The starting design is a 119-residue nanobody that sits with all three CDR loops against strands and loops of its target, a DUF4926 domain-containing protein from Leptospira.

Target sequence: MSPFKEHEIVRLKRSIDSIPAGAIGTIVFVYHDPRVAYEIEFLDNDGNTLAILAVEEENIEKAPKV

Starting nanobody: EVQLLESGGGLVQPGGSLRLSCAASGRTSSILVMAWFRQAPGKERELVSEITSSGFTKYADSVKGRFTISRDNSKNTLYLQMNSLKPEDTAVYYCNAETYYRGRTQDYWGQGTLVTVSS

Modelled complex:
Amino acid sequence: MSPFKEHEIVRLKRSIDSIPAGAIGTIVFVYHDPRVAYEIEFLDNDGNTLAILAVEEENIEKAPKV
Amino acid sequence: EVQLLESGGGLVQPGGSLRLSCAASGRTSSILVMAWFRQAPGKERELVSEITSSGFTKYADSVKGRFTISRDNSKNTLYLQMNSLKPEDTAVYYCNAETYYRGRTQDYWGQGTLVTVSS
């Protein structure tokens, strides 16, 4: 079972693509096949989608609820 | 969608080196894993090496210590440095990208680039 669930708020531990380490996002999907991965939506200051990235567990951690 | 374009294949003598490139374009932010596969005549396609977006790598036993996979995320380009080439490395080499987007996983493949190792 994955340690993170859909709708959880997480923080990037490392910069990925143009999204810096420390960025806060919401998990919008959890993949289990062929490997475990998390699809994360990052929002800009206006609440619009800035980016959607798939990342591995090792690159994220729980973040305070907003 | 994702498009992959390989280059760098050619004819090389045993013991020689080649560097393969694979340029990725399109929705590259959805790519979690990139890989090199190869297929020799009369054989099944086999994994040569893969690299994840976090930089974790895997190698087939037959190429460990001779091949090095790397990825330049600023250029969305995958590389395979092949050293100490052997006739057994002769194959068509394919670039592969494994994408994860909007709840779907999908593989994308390049057209392949031929590597021939012969005296």

Numbering runs sequentially along each chain, not by an antibody scheme. All structures and binding effects here are computed predictions, not experimental findings.

Target R35 forms salt bridges with binder E50 and E98, while binder L32, V33 and Y100 pack around it. In CDR2, T52 and S54 hydrogen-bond to target E56 and E58, respectively. The backbone of CDR3 residues 101 to 103 bonds to target Y31 and E39. Each candidate is made from, and compared with, the incumbent, the best design so far.

Problem: Does binding get worse or better with L32F and R102L?

Solution: Worse, the prediction says. In the incumbent, L32 of CDR1 rests against target R35, V55 and E56, and the backbone of CDR3's R102 bonds to target Y31 and E39. The candidate cannot be placed reliably, and neither change can be blamed separately. Both are dropped.

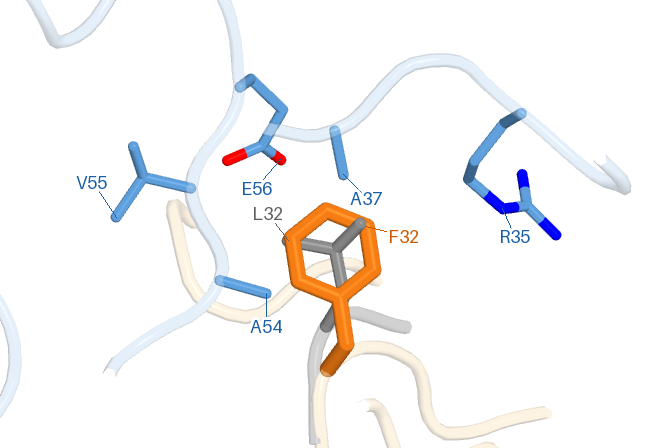
L32F, old side chain gray and new orange, with target R35, V55 and E56 in blue. Dashes in these pictures mark polar contacts in a single prediction; the description keeps to bonds found in a majority of the models.

Problem: With L32Y and Y101S, does the nanobody bind more tightly or more loosely than the incumbent?

Solution: Far more loosely, as modelled. A bulky ring replaces the leucine beside target V55, and CDR3 loses a ring where its backbone bonds to target Y31. Crowding at binder position 32 is plausible, but no dependable structure confirms it. The incumbent stays.

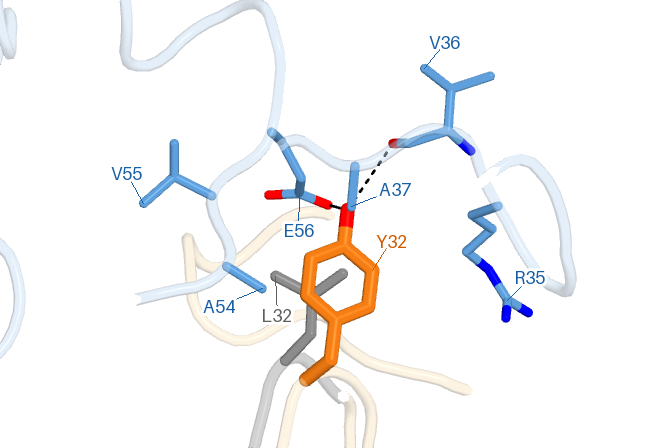
L32Y with target R35, A37, V55 and E56.

Problem: Does E98F cost any binding?

Solution: Yes, a large loss is predicted. CDR3's E98 lies against target P34 and pairs with target R35. The new arrangement is uncertain, but phenylalanine cannot form a salt bridge, which probably explains the loss. The glutamate is kept.

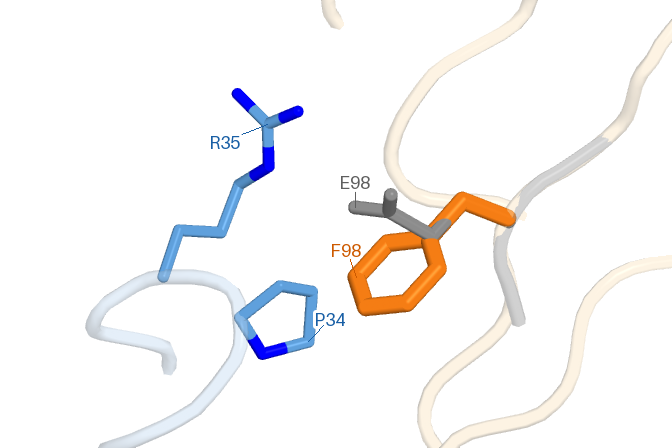
E98F, laid onto the earlier pose, beside target P34 and R35.

Problem: How should V33E rank against the incumbent?

Solution: Below it in predicted binding. V33 in CDR1 packs against target R35, so an acid might seem a natural partner, yet no clear binding mode emerges. With binder E50 and E98 already there, it may concentrate too much negative charge while removing nonpolar packing. Valine stays.

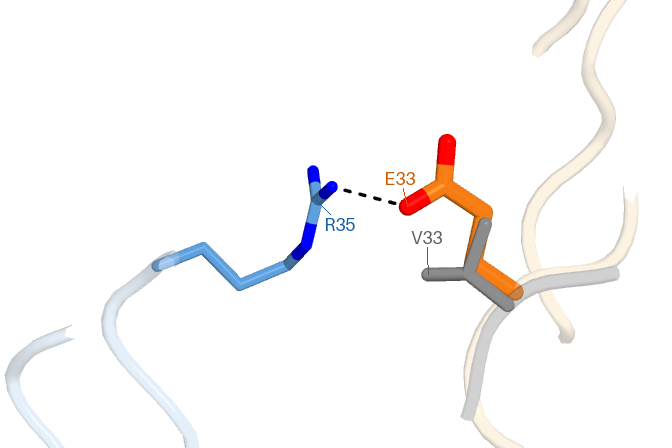
V33E beside target R35.

Problem: Is binding worse or better with E50Q and Y100A?

Solution: Much worse, by prediction. Glutamine removes the charge that CDR2's E50 offers target R35, and alanine removes the CDR3 ring covering target Y31, P34, R35, A37 and A54. Either loss could explain why the candidate finds no convincing position. Neither change is kept.

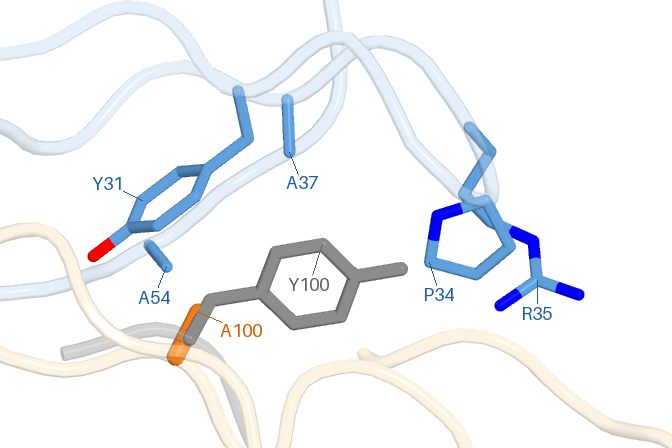
Y100A with target Y31, P34, R35, A37 and A54.

Problem: Does S54Y make binding tighter or looser?

Solution: Much looser, as computed. The small CDR2 serine hydrogen-bonds to target E58. Tyrosine also has a hydroxyl, but carries it much farther out on a ring that may not fit. The candidate's placement is unresolved, and serine remains.

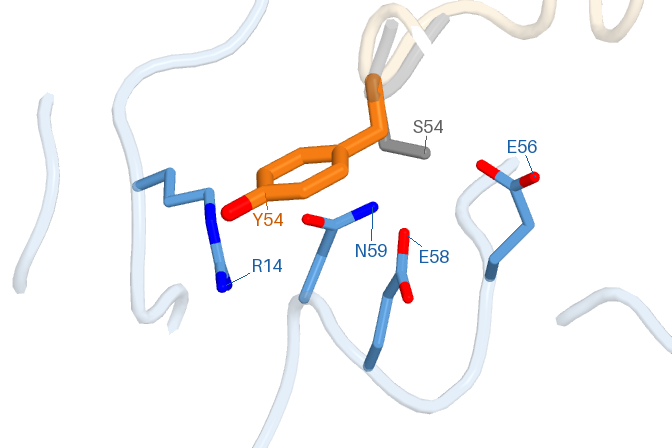
S54Y, laid onto the earlier pose, near target R14, E56, E58 and N59.

Problem: Do L32P and V33I cost anything in binding?

Solution: Yes, the expected cost is large. Both original CDR1 residues touch target R35. Proline restricts the backbone and isoleucine adds bulk, so either might disturb that fit, though there is no trustworthy structure to check. Both are discarded.

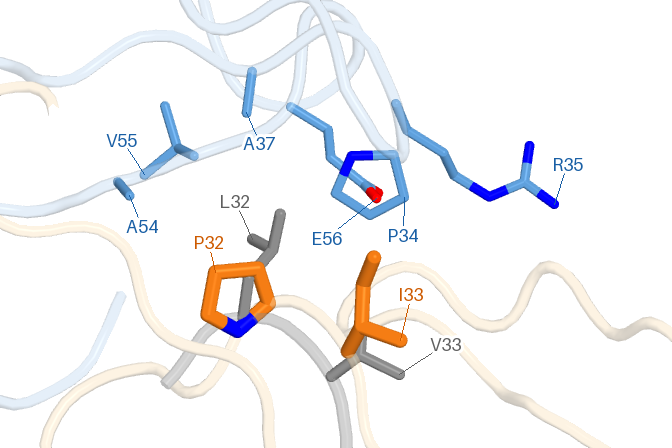
L32P and V33I with target R35, V55 and E56.

Problem: Where does S29F rank against the incumbent?

Solution: About level in predicted binding. CDR1's S29 only grazes target D17, I52 and L53, and phenylalanine makes no lasting contact. Binder E98 also stops packing against target P34. The ring apparently finds nothing useful to hold, and the incumbent stands.

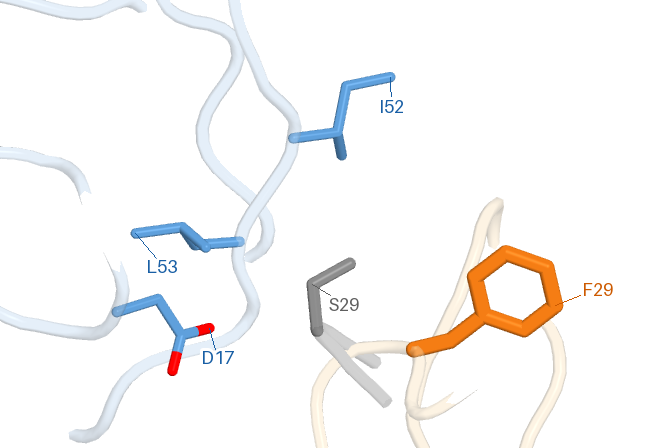
S29F with target D17, I52 and L53.

Problem: Does binding get worse or better with Y100L and Y101G?

Solution: Far worse, in the model. Leucine lacks the broad ring of binder Y100 and its hydroxyl, while glycine may loosen the backbone that bonds to target Y31. These are inferences, since the candidate has no reliable pose. Both tyrosines stay.

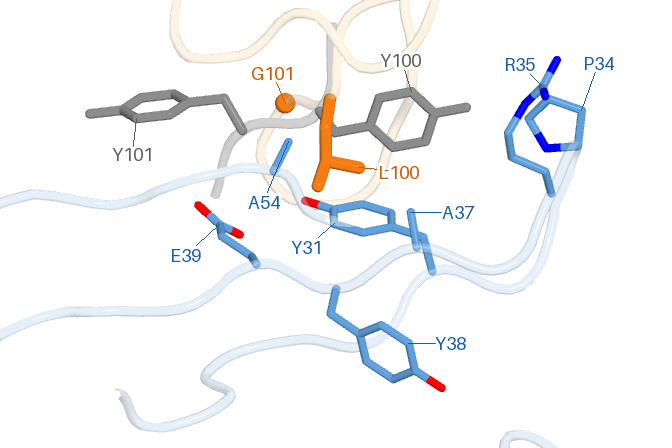
Y100L and Y101G with target Y31, P34, R35 and E39.

Problem: Does the L32I candidate bind more tightly or more loosely?

Solution: Far more loosely, by prediction, and its placement becomes uncertain. Isoleucine matches leucine in size and greasiness but branches closer to the backbone. The fit against target R35, V55 and E56 therefore seems to depend on shape. Leucine is retained.

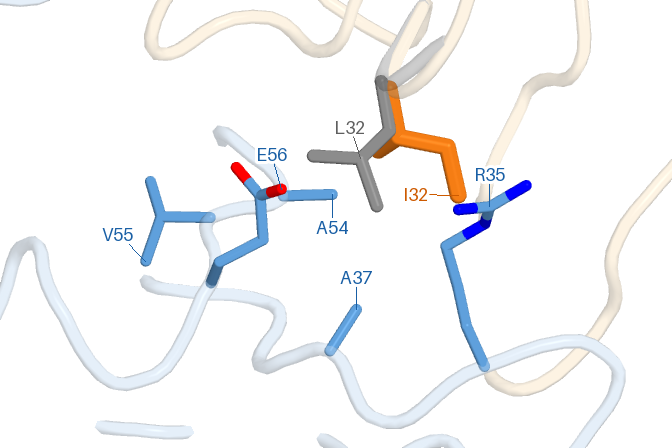
L32I, laid onto the earlier pose, with target R35, V55 and E56.

Problem: Do S29R and T52S cost any binding?

Solution: No, they bring a predicted gain, and this candidate becomes the incumbent. Where serine hardly reached, binder R29 forms a salt bridge and hydrogen bonds with target D17, packs against target I19 and L53, and bonds backbone to backbone with target A54. Binder T28 also bonds to target D17.

In CDR2, S52 keeps the hydrogen bond to target E56 but loses threonine's packing, and binder Y100 slips off target A54. Engaging the acidic target loop is a plausible source of the gain, although the two changes are not tested apart.

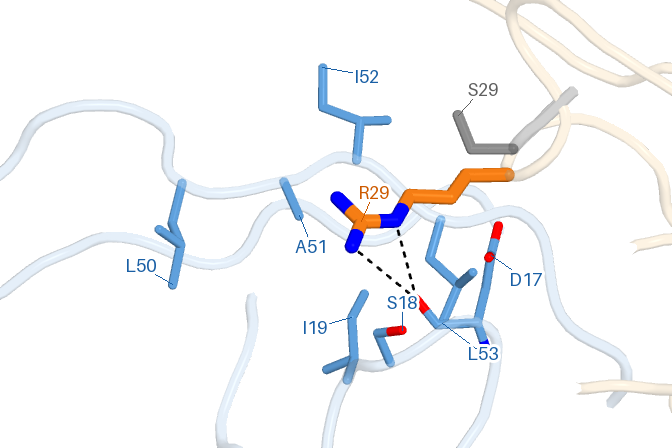
S29R with target D17, S18, I19 and L53.

Problem: How should E98R with T105S rank against the incumbent?

Solution: Far below it, as modelled. E98R turns a salt-bridge partner of target R35 into a like charge, and T105S trims a CDR3 side chain resting on target P34. No firm pose results. Losing the acid would fit the E98F result too. Neither change is adopted.

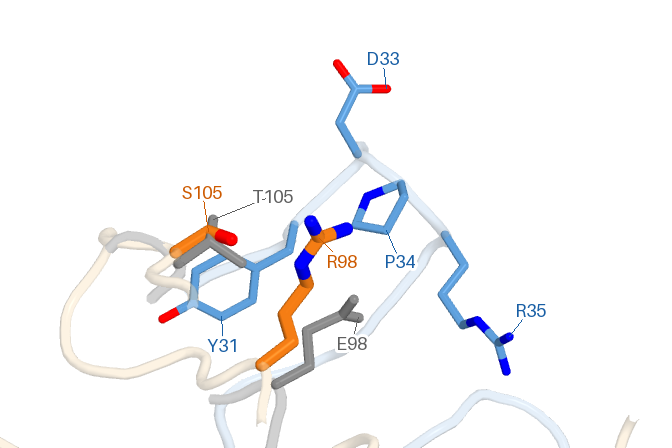
E98R and T105S with target Y31, D33, P34 and R35.

Problem: Is binding worse or better with R102Y and R104K?

Solution: Much worse, the model predicts. Binder Y102 keeps the backbone bond to target E39 but loses the one to target Y31, which binder residue 104 only brushes before and after. The nanobody shifts, and its T28 and R29 lose hydrogen bonds to target D17, suggesting that CDR3 helps position CDR1. The incumbent stays.

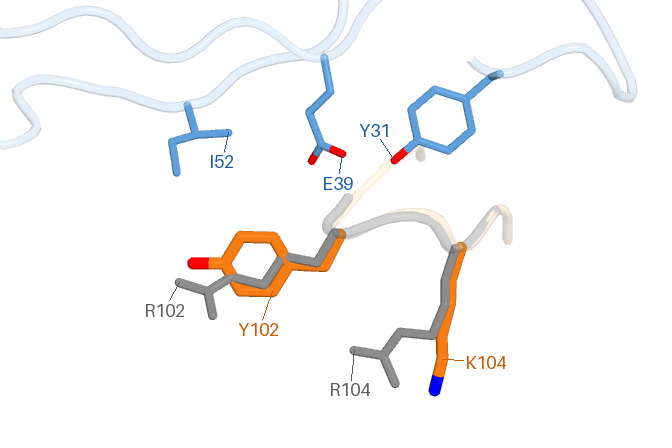
R102Y and R104K with target Y31, E39 and I52.

Problem: Do Y101R and R104I tighten or loosen binding?

Solution: They are predicted to loosen it. Binder residue 101 keeps its backbone bond to target Y31 and residue 104 remains marginal, so local contacts do not explain the result. Farther away, CDR1 again loses hydrogen bonds to target D17. Both changes are dropped.

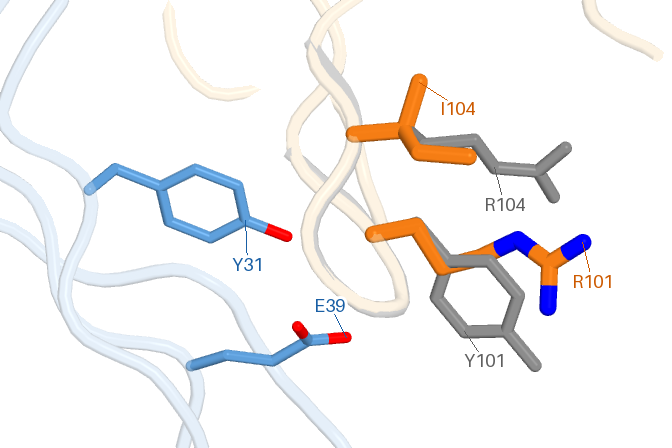
Y101R and R104I with target Y31 and E39.

Problem: Is there a binding cost to R29Q and Y101L?

Solution: Yes, a large computed one, with no well-defined complex. Glutamine can hydrogen-bond but cannot replace the salt bridge to target D17. Leucine may also unsettle the CDR3 backbone beside target Y31. The incumbent is unchanged.

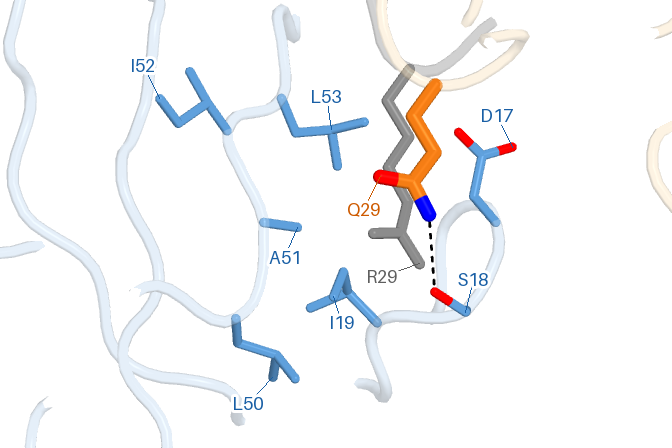
R29Q with target D17, S18, I19 and L53.

Problem: Where should S53Y rank against the incumbent?

Solution: Far below it in expected binding. Binder S53 hydrogen-bonds to target E56, and the tyrosine candidate cannot be positioned with confidence. As with S54Y, this part of CDR2 seems to have little room for a ring. Serine stays.

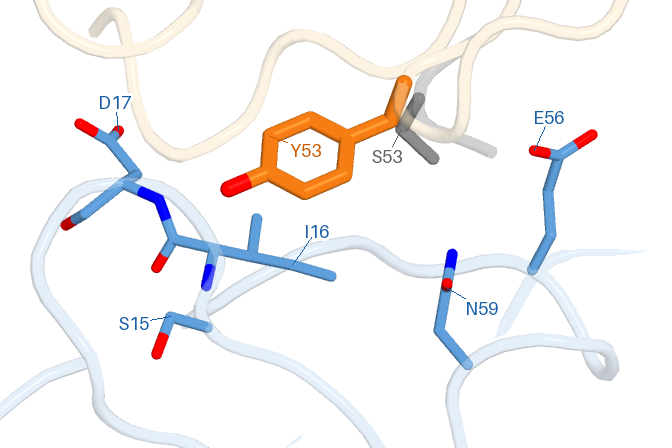
S53Y, laid onto the earlier pose, near target I16, D17, E56 and N59.

Problem: Does binding get worse or better with R29M?

Solution: Far worse, by prediction. Methionine is long and flexible but lacks the charged, hydrogen-bonding tip that arginine presents to target D17. Although the new geometry is unclear, this lone change suggests that packing is not enough here. Arginine is kept.

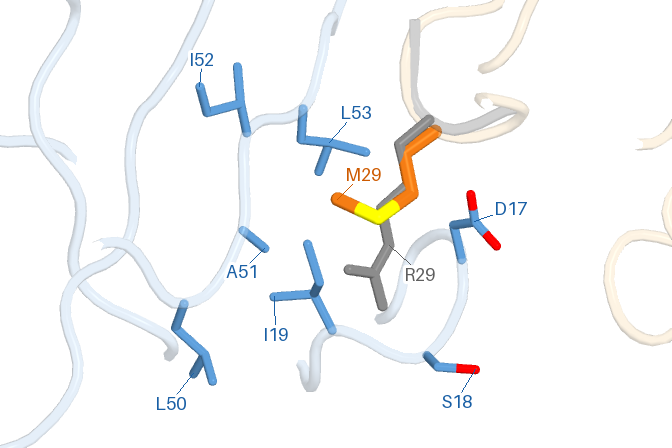
R29M, laid onto the earlier pose, with target D17, I19 and L53.

Problem: With F56R and T105A, is binding tighter or looser?

Solution: Tighter, as modelled, and both changes enter the incumbent. CDR2's F56 has no stable contact, whereas arginine forms salt bridges with target E56 and E58. Binder A105 only skims target P34, where threonine packed. Binder S54 bonds to target E58, while binder T28 loses its bond to target D17. Charge pairing may drive the gain, but neither change is isolated.

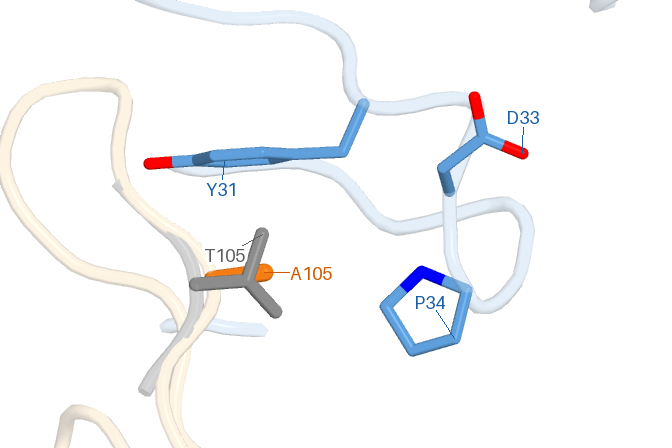
T105A with target Y31, D33 and P34.

Problem: Does S30R cost anything in binding?

Solution: No, predicted binding improves, and the change is carried forward. CDR1's S30 scarcely meets target A54, and arginine holds no steady contact, so direct contacts do not explain the gain. Elsewhere, binder R29 gains a hydrogen bond to target S18 and loses its backbone bond to target A54. Binder S54 and Y100 gain packing against target I16 and R35, respectively, while binder L32 loses some.

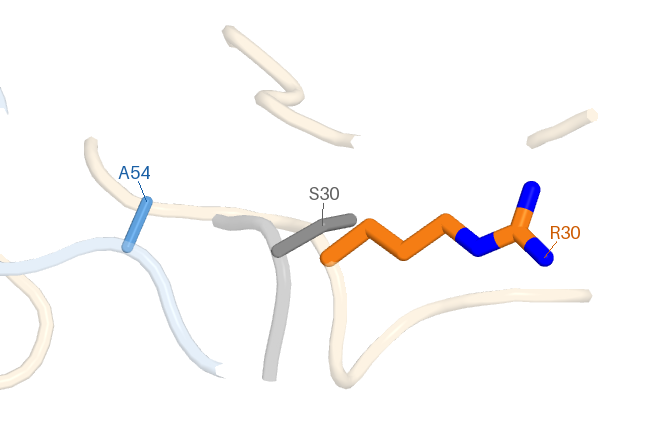
S30R with target A54.

The best design overall carries S29R, S30R, T52S, F56R and T105A. It is predicted to bind far better than the start, with moderate confidence in the modelled interface.

Final nanobody: EVQLLESGGGLVQPGGSLRLSCAASGRTRRILVMAWFRQAPGKERELVSEISSSGRTKYADSVKGRFTISRDNSKNTLYLQMNSLKPEDTAVYYCNAETYYRGRAQDYWGQGTLVTVSS

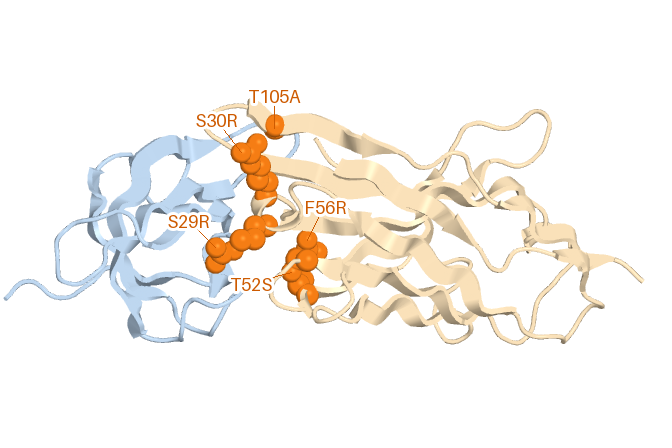
The final complex, target pale blue and binder pale orange, with side chains that differ from the start as orange spheres.

The predictions favor a binder that holds target R35 between acids at binder positions 50 and 98, with valine at 33, leucine at 32 and tyrosine at 100 supplying the packing. They also favor preserving the CDR3 stretch from 101 to 103, whose backbone meets target Y31 and E39.

Around that core, they favor arginine at binder position 29 for target D17, and small polar side chains at binder positions 52 to 54. Arginine at binder 56, facing target E56, is favored together with alanine at binder 105, although it ends up near the like charge of target R35. Arginine at binder 30 helps for reasons that remain unclear.

On the binder, the predictions argue against removing the acid at 98, adding one at 33, reshaping L32, neutralizing R29, or placing bulky rings at 53 and 54.